# Design review: a nanobody against a Sporosarcina DUF3006 domain-containing protein

The starting design is a 126-residue nanobody that lays its CDR3 along a strand of the target, a DUF3006 domain-containing protein from an unclassified Sporosarcina. All structures here are modelled, so every effect on binding is a prediction, not a measurement.

Target sequence: MQRVVTGYIDRIEEERFAVLLVKDTGEEFITDVTALPESAREGVYLTITLTDGEITQLVIDRQETEVMEQKIEEQLKKIKSRSKGSRFKRG

Starting design: QVQLQESGGGLVQAGGSLTLSCAVSGLTLSTSTMGWFRQAPGKEREFVAAIRWSSGSTYYTDSVKGRFTISRDNAKNTVFLQMNSLKPEDTAVYYCAAAKAIIIGPYVYEKFYNYWGQGTQVTVSS

Predicted starting complex, target first:
């Protein structure tokens, strides 16, 4: 049975192992980085094709990756701005 | 609270058979990977076998292929290790381990298993 889900590379450990998290379900997959598409890195979103519980295809979801990178950048600017204000008020 | 409890260890003659069981509680197994590891005296713990719960896909270290079978019983939340044609070299403490993740590839690496049982001794006499 085939499933197609959206997930992302949560982290890469020891430059060998990729931890993938499925966006909607929170399922976690651990696989070898050699199974990743070229140019995939932490924070990249993937279209993950599962056949009978096995990953059979990983494709970079460029649109979703770009959307999330922009959201993360905006949140970081917000946190840094708030931190500066809090530091001044706290003294 | 996740608990893994091994049973079925003991003393057996070379060429004999033994079945280990691992009862699992407190973990959603449908998205998990279960493993068996073993540690002989004076040696580092080593991978023996793994099973991805949902698919039933199994993996074995080379030294046990054809002799050991990992399996699971969904109704009992239990993982088994059937050990046939036992050798003195199989003497070790056998540990059940569980990963919250579906492990594809690096199933031999202890660091990916989040929960561990207490171990059960298997002794194979010549």
């Amino acid at each position: 049975m085939q499933r197609v889900v959206t997930g992302y590379i949560d982290r890469i450990e020891e430059e060998r192992f990729a931890v993938l998290l499925v966006k909607d379900t929170g399922e976690e997959f651990i696989t070898d980085v050699t199974a990743l598409p070229e140019s995939a890195r932490e924070g990249v979103y993937l279209t993950i094709t599962l056949t009978d519980g096995e990953i059979t295809q990983l494709v970079i979801d460029r649109q979703e990756t770009e959307v999330m990178e922009q959201k993360i950048e905006e949140q970081l600017k917000k946190i840094k701005s708030r931190s500066k204000g809090s530091r001044f008020k706290r003294g | 609270q996740v608990q893994l409890q091994e049973s079925g260890g003991g003393l057996v003659q070379a060429g004999g058979s033994l079945t280990l069981s691992c009862a699992v509680s407190g973990l959603t197994l449908s998205t998990s990977t279960m493993g068996w590891f073993r540690q002989a005296p004076g040696k580092e713990r080593e991978f023996v076998a793994a099973i991805r719960w949902s698919s039933g896909s199994t993996y074995y270290t080379d030294s046990v292929k054809g002799r050991f079978t990992i399996s699971r019983d969904n109704a009992k939340n239990t993982v088994f290790l059937q050990m046939n044609s036992l050798k003195p070299e199989d003497t070790a403490v056998y540990y059940c381990a569980a990963a919250k993740a579906i492990i594809i590839g690096p199933y031999v690496y202890e660091k990916f298993y989040n929960y561990w049982g207490q171990g059960t001794q298997v002794t194979v006499s010549s």

Numbering is sequential along each chain, not by an antibody scheme. Binder Ile102 and Ile104 make backbone hydrogen bonds to the target strand spanning Glu28 to Ile30. Binder Pro106, Tyr109 and Phe112 gather around target Phe17, while binder Lys111 pairs with target Glu13 and Glu14. From CDR2, Arg52 and Ser57 reach target Glu54. Every substitution is in the binder, and each variant is built on and compared with the template, the best design so far.

1. S55G and I102P alter a CDR2 serine that grazes target Asp52, Gly53 and Glu54, and a strand-pairing isoleucine that rests on target Phe29. The pair yields a binder predicted to grip less firmly than the template, and is dropped. No reliable placement emerges. Proline lacks the backbone NH used in strand pairing, a plausible cause, though the substitutions are not separated.

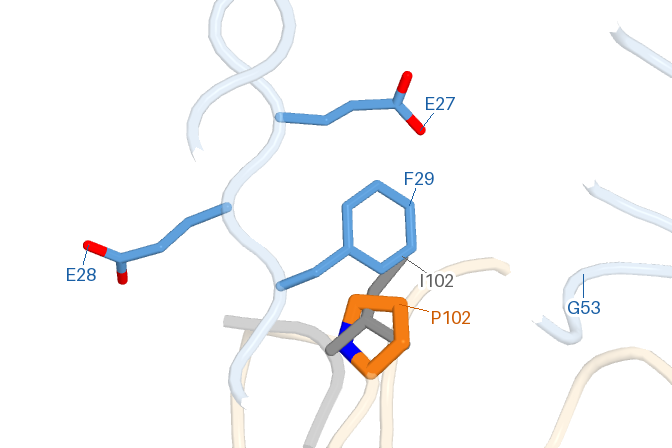
I102P near target Glu27, Glu28, Phe29 and Gly53, with the old side chain gray, the new one orange and target residues blue. Throughout, dashed lines are the polar contacts of just the one model drawn; the text counts only contacts that most of the models share.

2. I102V shortens that same side chain against target Phe29. The predicted effect on binding is essentially none, and the template stays. Valine keeps the packing and the backbone bonds to target Glu28 and Ile30, suggesting that the missing carbon matters little.

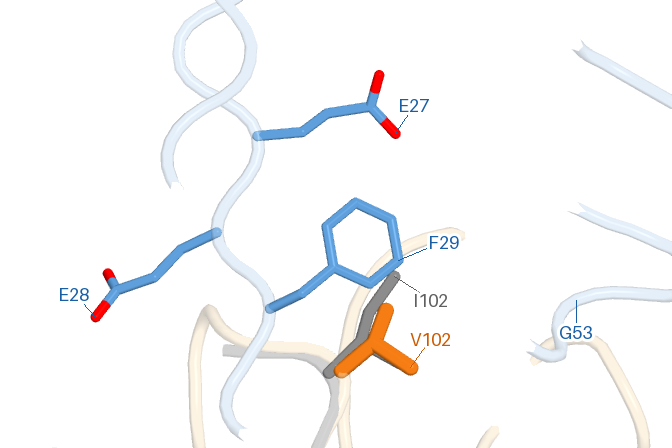
I102V beside target Glu27, Glu28, Phe29 and Gly53.

3. Y109G removes a side chain that hydrogen-bonds to target Arg16 and leans on target Phe17. In predicted binding, this is a step backward, and it is not kept. The model cannot dock the variant with confidence. Lost cover over Phe17 or a looser loop could be responsible.

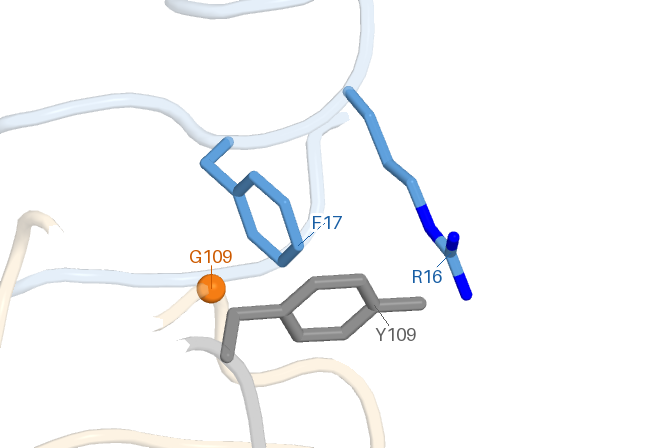
Y109G with target Arg16 and Phe17.

4. I102M puts a longer, unbranched side chain where isoleucine meets target Phe29. The modelled interaction keeps roughly the strength of the template, which is retained. Packing and strand pairing persist, and binder Arg52 adds a hydrogen bond to the backbone of target Gly53. The position seems to accept several hydrophobic shapes.

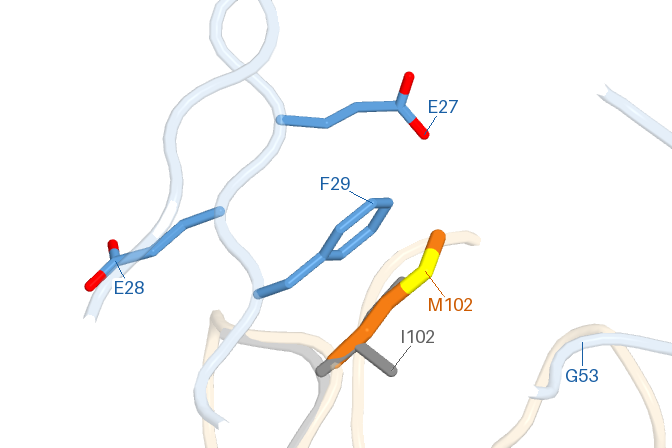
I102M alongside target Glu27, Glu28, Phe29 and Gly53.

5. I103W enlarges a residue that only brushes target Ile30. It is worth noting because it impairs predicted binding, so isoleucine stays. The bound arrangement is uncertain, but a bulky ring between the strand-pairing residues may distort the loop.

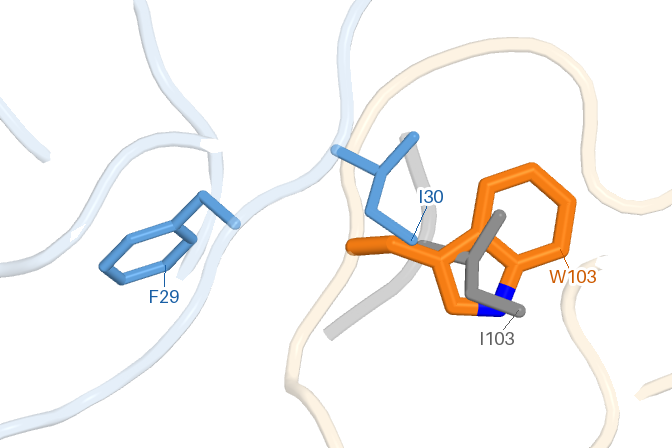
I103W near target Phe29 and Ile30.

6. I104S and F112L change an isoleucine lying against target Phe29 and Ile55, and a ring lying against target Phe17 and Ile30. The resulting binder is expected to hold less firmly than the template and is set aside. With no dependable complex to inspect, reduced hydrophobic contact at either position is a possible explanation.

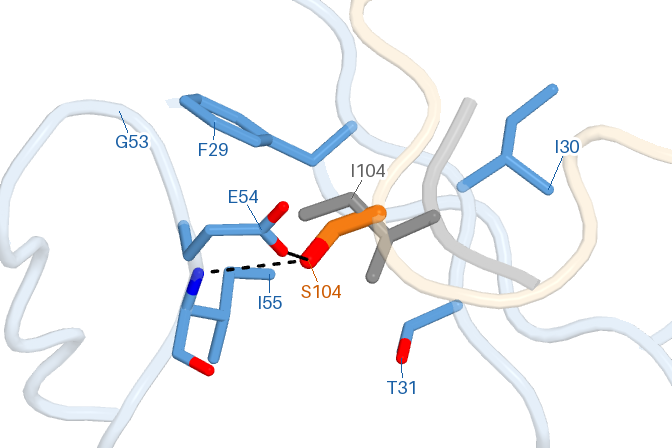
I104S among target Phe29, Ile30, Thr31, Glu54 and Ile55.

7. A101G and I102L remove a methyl group touching target Glu28 and Ile30 and reshape the side chain on target Phe29. Predicted binding moves downward, and the template stands. The variant's contacts cannot be read reliably. Since valine and methionine are tolerated at binder position 102, suspicion falls on the glycine, but leucine is not cleared.

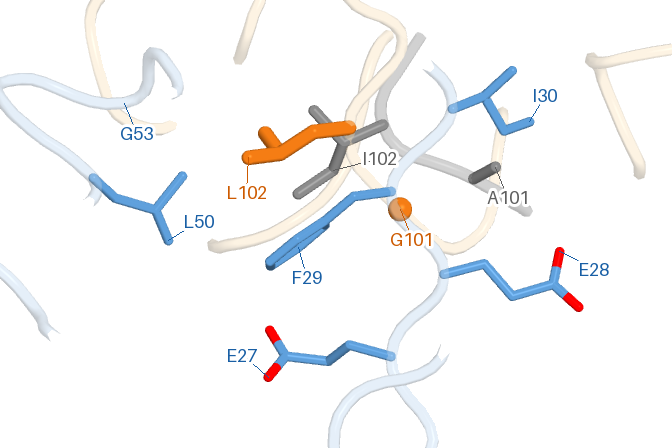
A101G and I102L with target Glu27, Glu28, Phe29 and Ile30.

8. R52T replaces the arginine that forms a salt bridge with target Glu54. In computed binding, it is neither a clear gain nor a clear loss, and the template keeps arginine. Threonine makes no lasting contact with the target, so the bridge apparently contributes little net benefit.

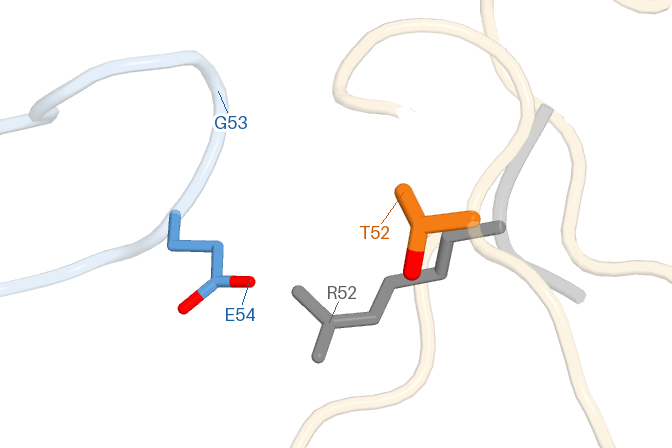
R52T near target Gly53 and Glu54.

9. I103Q swaps the isoleucine at the edge of target Ile30 for a polar amide. The predicted interaction loses strength against the template, and the substitution is discarded. No convincing binding mode appears. Such a marginal contact does not explain why both tryptophan and glutamine lose; isoleucine may help shape CDR3 itself.

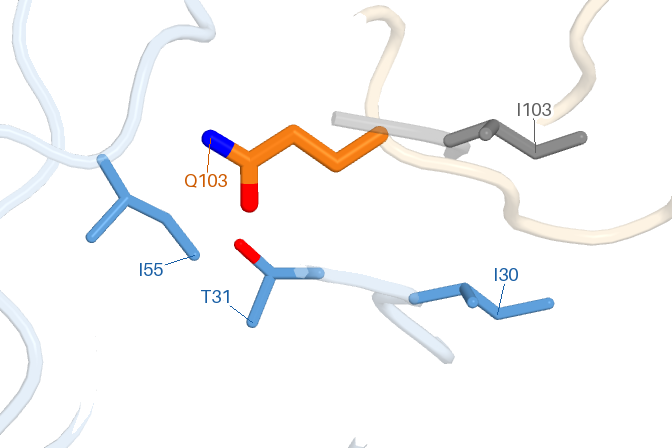
I103Q laid onto the template's pose, with target Ile30, Thr31 and Ile55.

10. F112I exchanges the ring on target Phe17 and Ile30 for a branched aliphatic group. It merits a look because it weakens predicted binding on its own, leaving the template unchanged. Its position on the target is unresolved. Hydrophobicity alone seems insufficient here, and the ring's broad face may be needed.

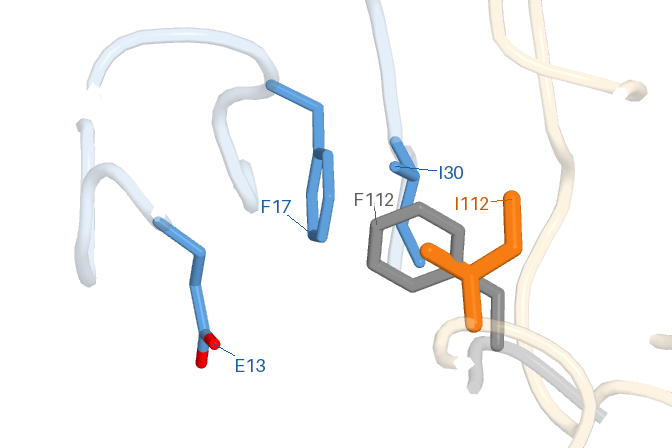
F112I beside target Glu13, Phe17 and Ile30.

11. P106G removes a proline that sits against target Phe17, Ile30 and Thr31. It yields a binder predicted to grip far more firmly, which becomes the template. Gly106 hardly meets target Phe17, and binder Ile104 loses its backbone bond to target Thr31. However, binder Gly105 now pairs backbone to backbone with target Ile30, and binder Phe112 reaches target Glu13. Glycine's freedom probably lets the loop extend its strand pairing.

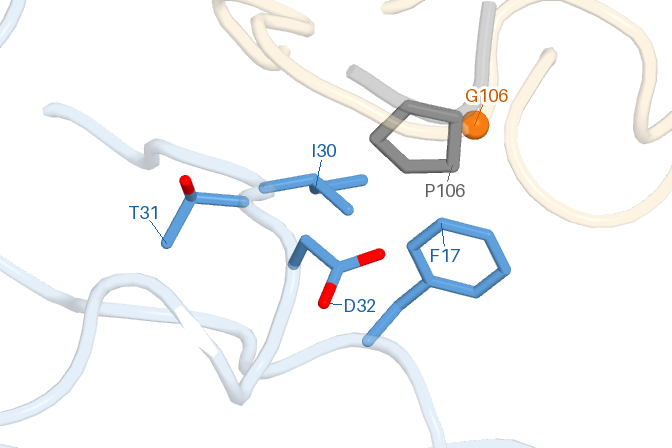
P106G with target Phe17, Ile30, Thr31 and Asp32.

12. I104Q and Y109R replace an isoleucine now resting on target Thr31 and Ile55, and a tyrosine on target Phe17. Predicted binding moves upward, and both enter the template. Gln104 keeps the backbone bond to target Ile30, lies against target Glu54 and Ile55, and hydrogen-bonds to the latter's backbone. Arg109 still covers target Phe17 and adds a salt bridge to target Glu14. Each appears to add a polar interaction while preserving packing, though neither can be credited alone.

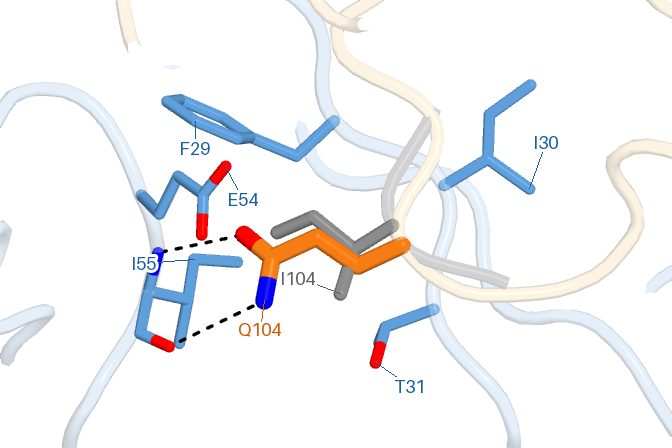
I104Q among target Phe29, Ile30, Thr31, Glu54 and Ile55.

13. F112H places a smaller, polar ring where phenylalanine meets target Glu13, Phe17 and Ile30. In predicted binding, it is a large step backward, and phenylalanine stays. Histidine still contacts Phe17 and Ile30 and hydrogen-bonds to Glu13, so contacts alone do not explain the drop. Burying a polar ring on this hydrophobic patch may cost more than the bond repays.

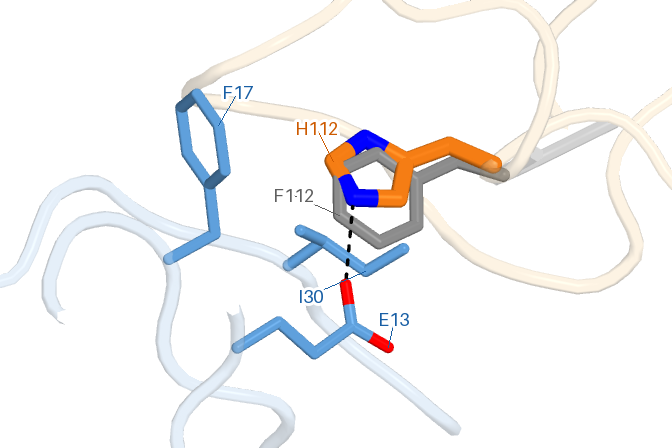
F112H against target Glu13, Phe17 and Ile30.

14. K111R changes the lysine that bridges target Glu13 and Glu14. The modelled interaction stays about as strong as the template's, and lysine is retained. Arginine keeps only the salt bridge to Glu13, suggesting that either positive side chain serves beside this acidic pair.

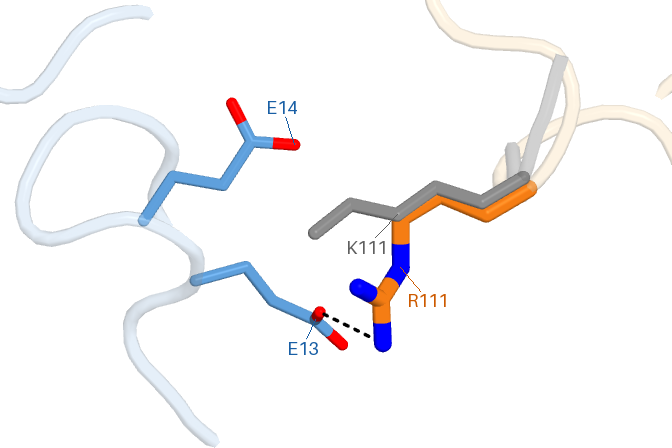
K111R with target Glu13 and Glu14.

15. R52I replaces an arginine that now both leans on target Glu54 and pairs with its charge. It deserves attention because it improves predicted binding, giving a new template. Isoleucine keeps the packing, and binder Ser54 gains a hydrogen bond to the backbone of target Asp52. A compact hydrophobic group may seat CDR2 better; the smaller threonine, tried on an earlier template, holds no such contact.

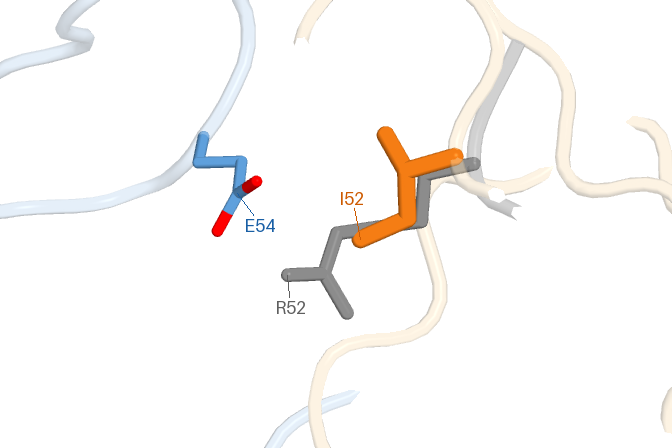
R52I beside target Glu54.

16. S54N lengthens the serine bonded to the backbone of target Asp52. It yields a binder expected to grip about as firmly as the template, which stays. Asparagine only skims target Asp52 and Gly53, so the serine's bond is unlikely to explain the preceding gain by itself.

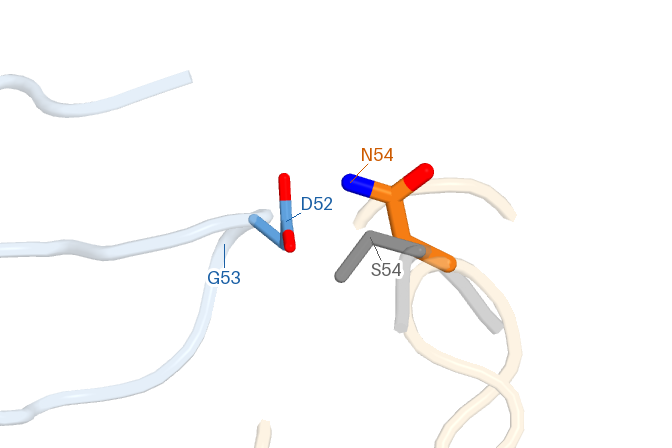
S54N near target Asp52 and Gly53.

The best design is variant 15, carrying R52I, I104Q, P106G and Y109R. It is predicted to bind far better than the starting design, with a confidently modelled interface.

Final design: QVQLQESGGGLVQAGGSLTLSCAVSGLTLSTSTMGWFRQAPGKEREFVAAIIWSSGSTYYTDSVKGRFTISRDNAKNTVFLQMNSLKPEDTAVYYCAAAKAIIQGGYVREKFYNYWGQGTQVTVSS

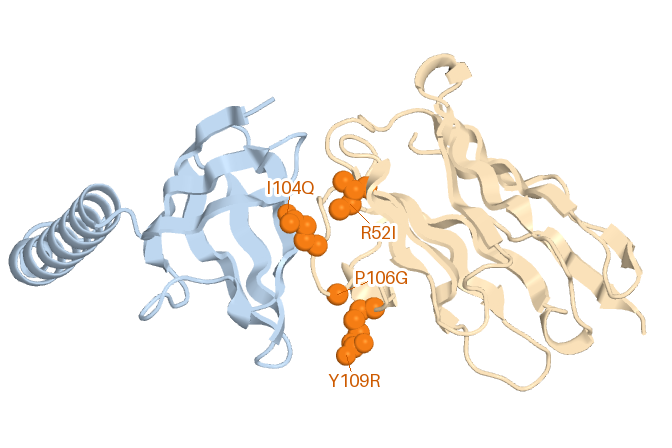
The final complex, with the target pale blue, the binder pale orange and side chains that differ from the start as orange spheres.

The predictions favor a CDR3 whose backbone pairs with target Glu28 and Ile30 through binder positions 102, 104 and 105, helped by glycine at 106. Binder position 102 accepts isoleucine, valine or methionine, while Ala101 and Ile103 are best left alone. Binder Phe112 suits the hydrophobic patch of target Phe17 and Ile30. Positive side chains at binder 109 and 111 complement target Glu13 and Glu14, although Arg109 lies near the like charge of target Arg16 and is supported only together with binder Gln104. In CDR2, isoleucine at 52 is favored over a salt-bridging arginine.

On the binder, the predictions disfavor proline at 106, tryptophan or glutamine at 103, glycine at 109, and aliphatic or polar replacements for Phe112. Glycine at 101, proline at 102 and serine at 104 are also suspect, though each appears only alongside another substitution.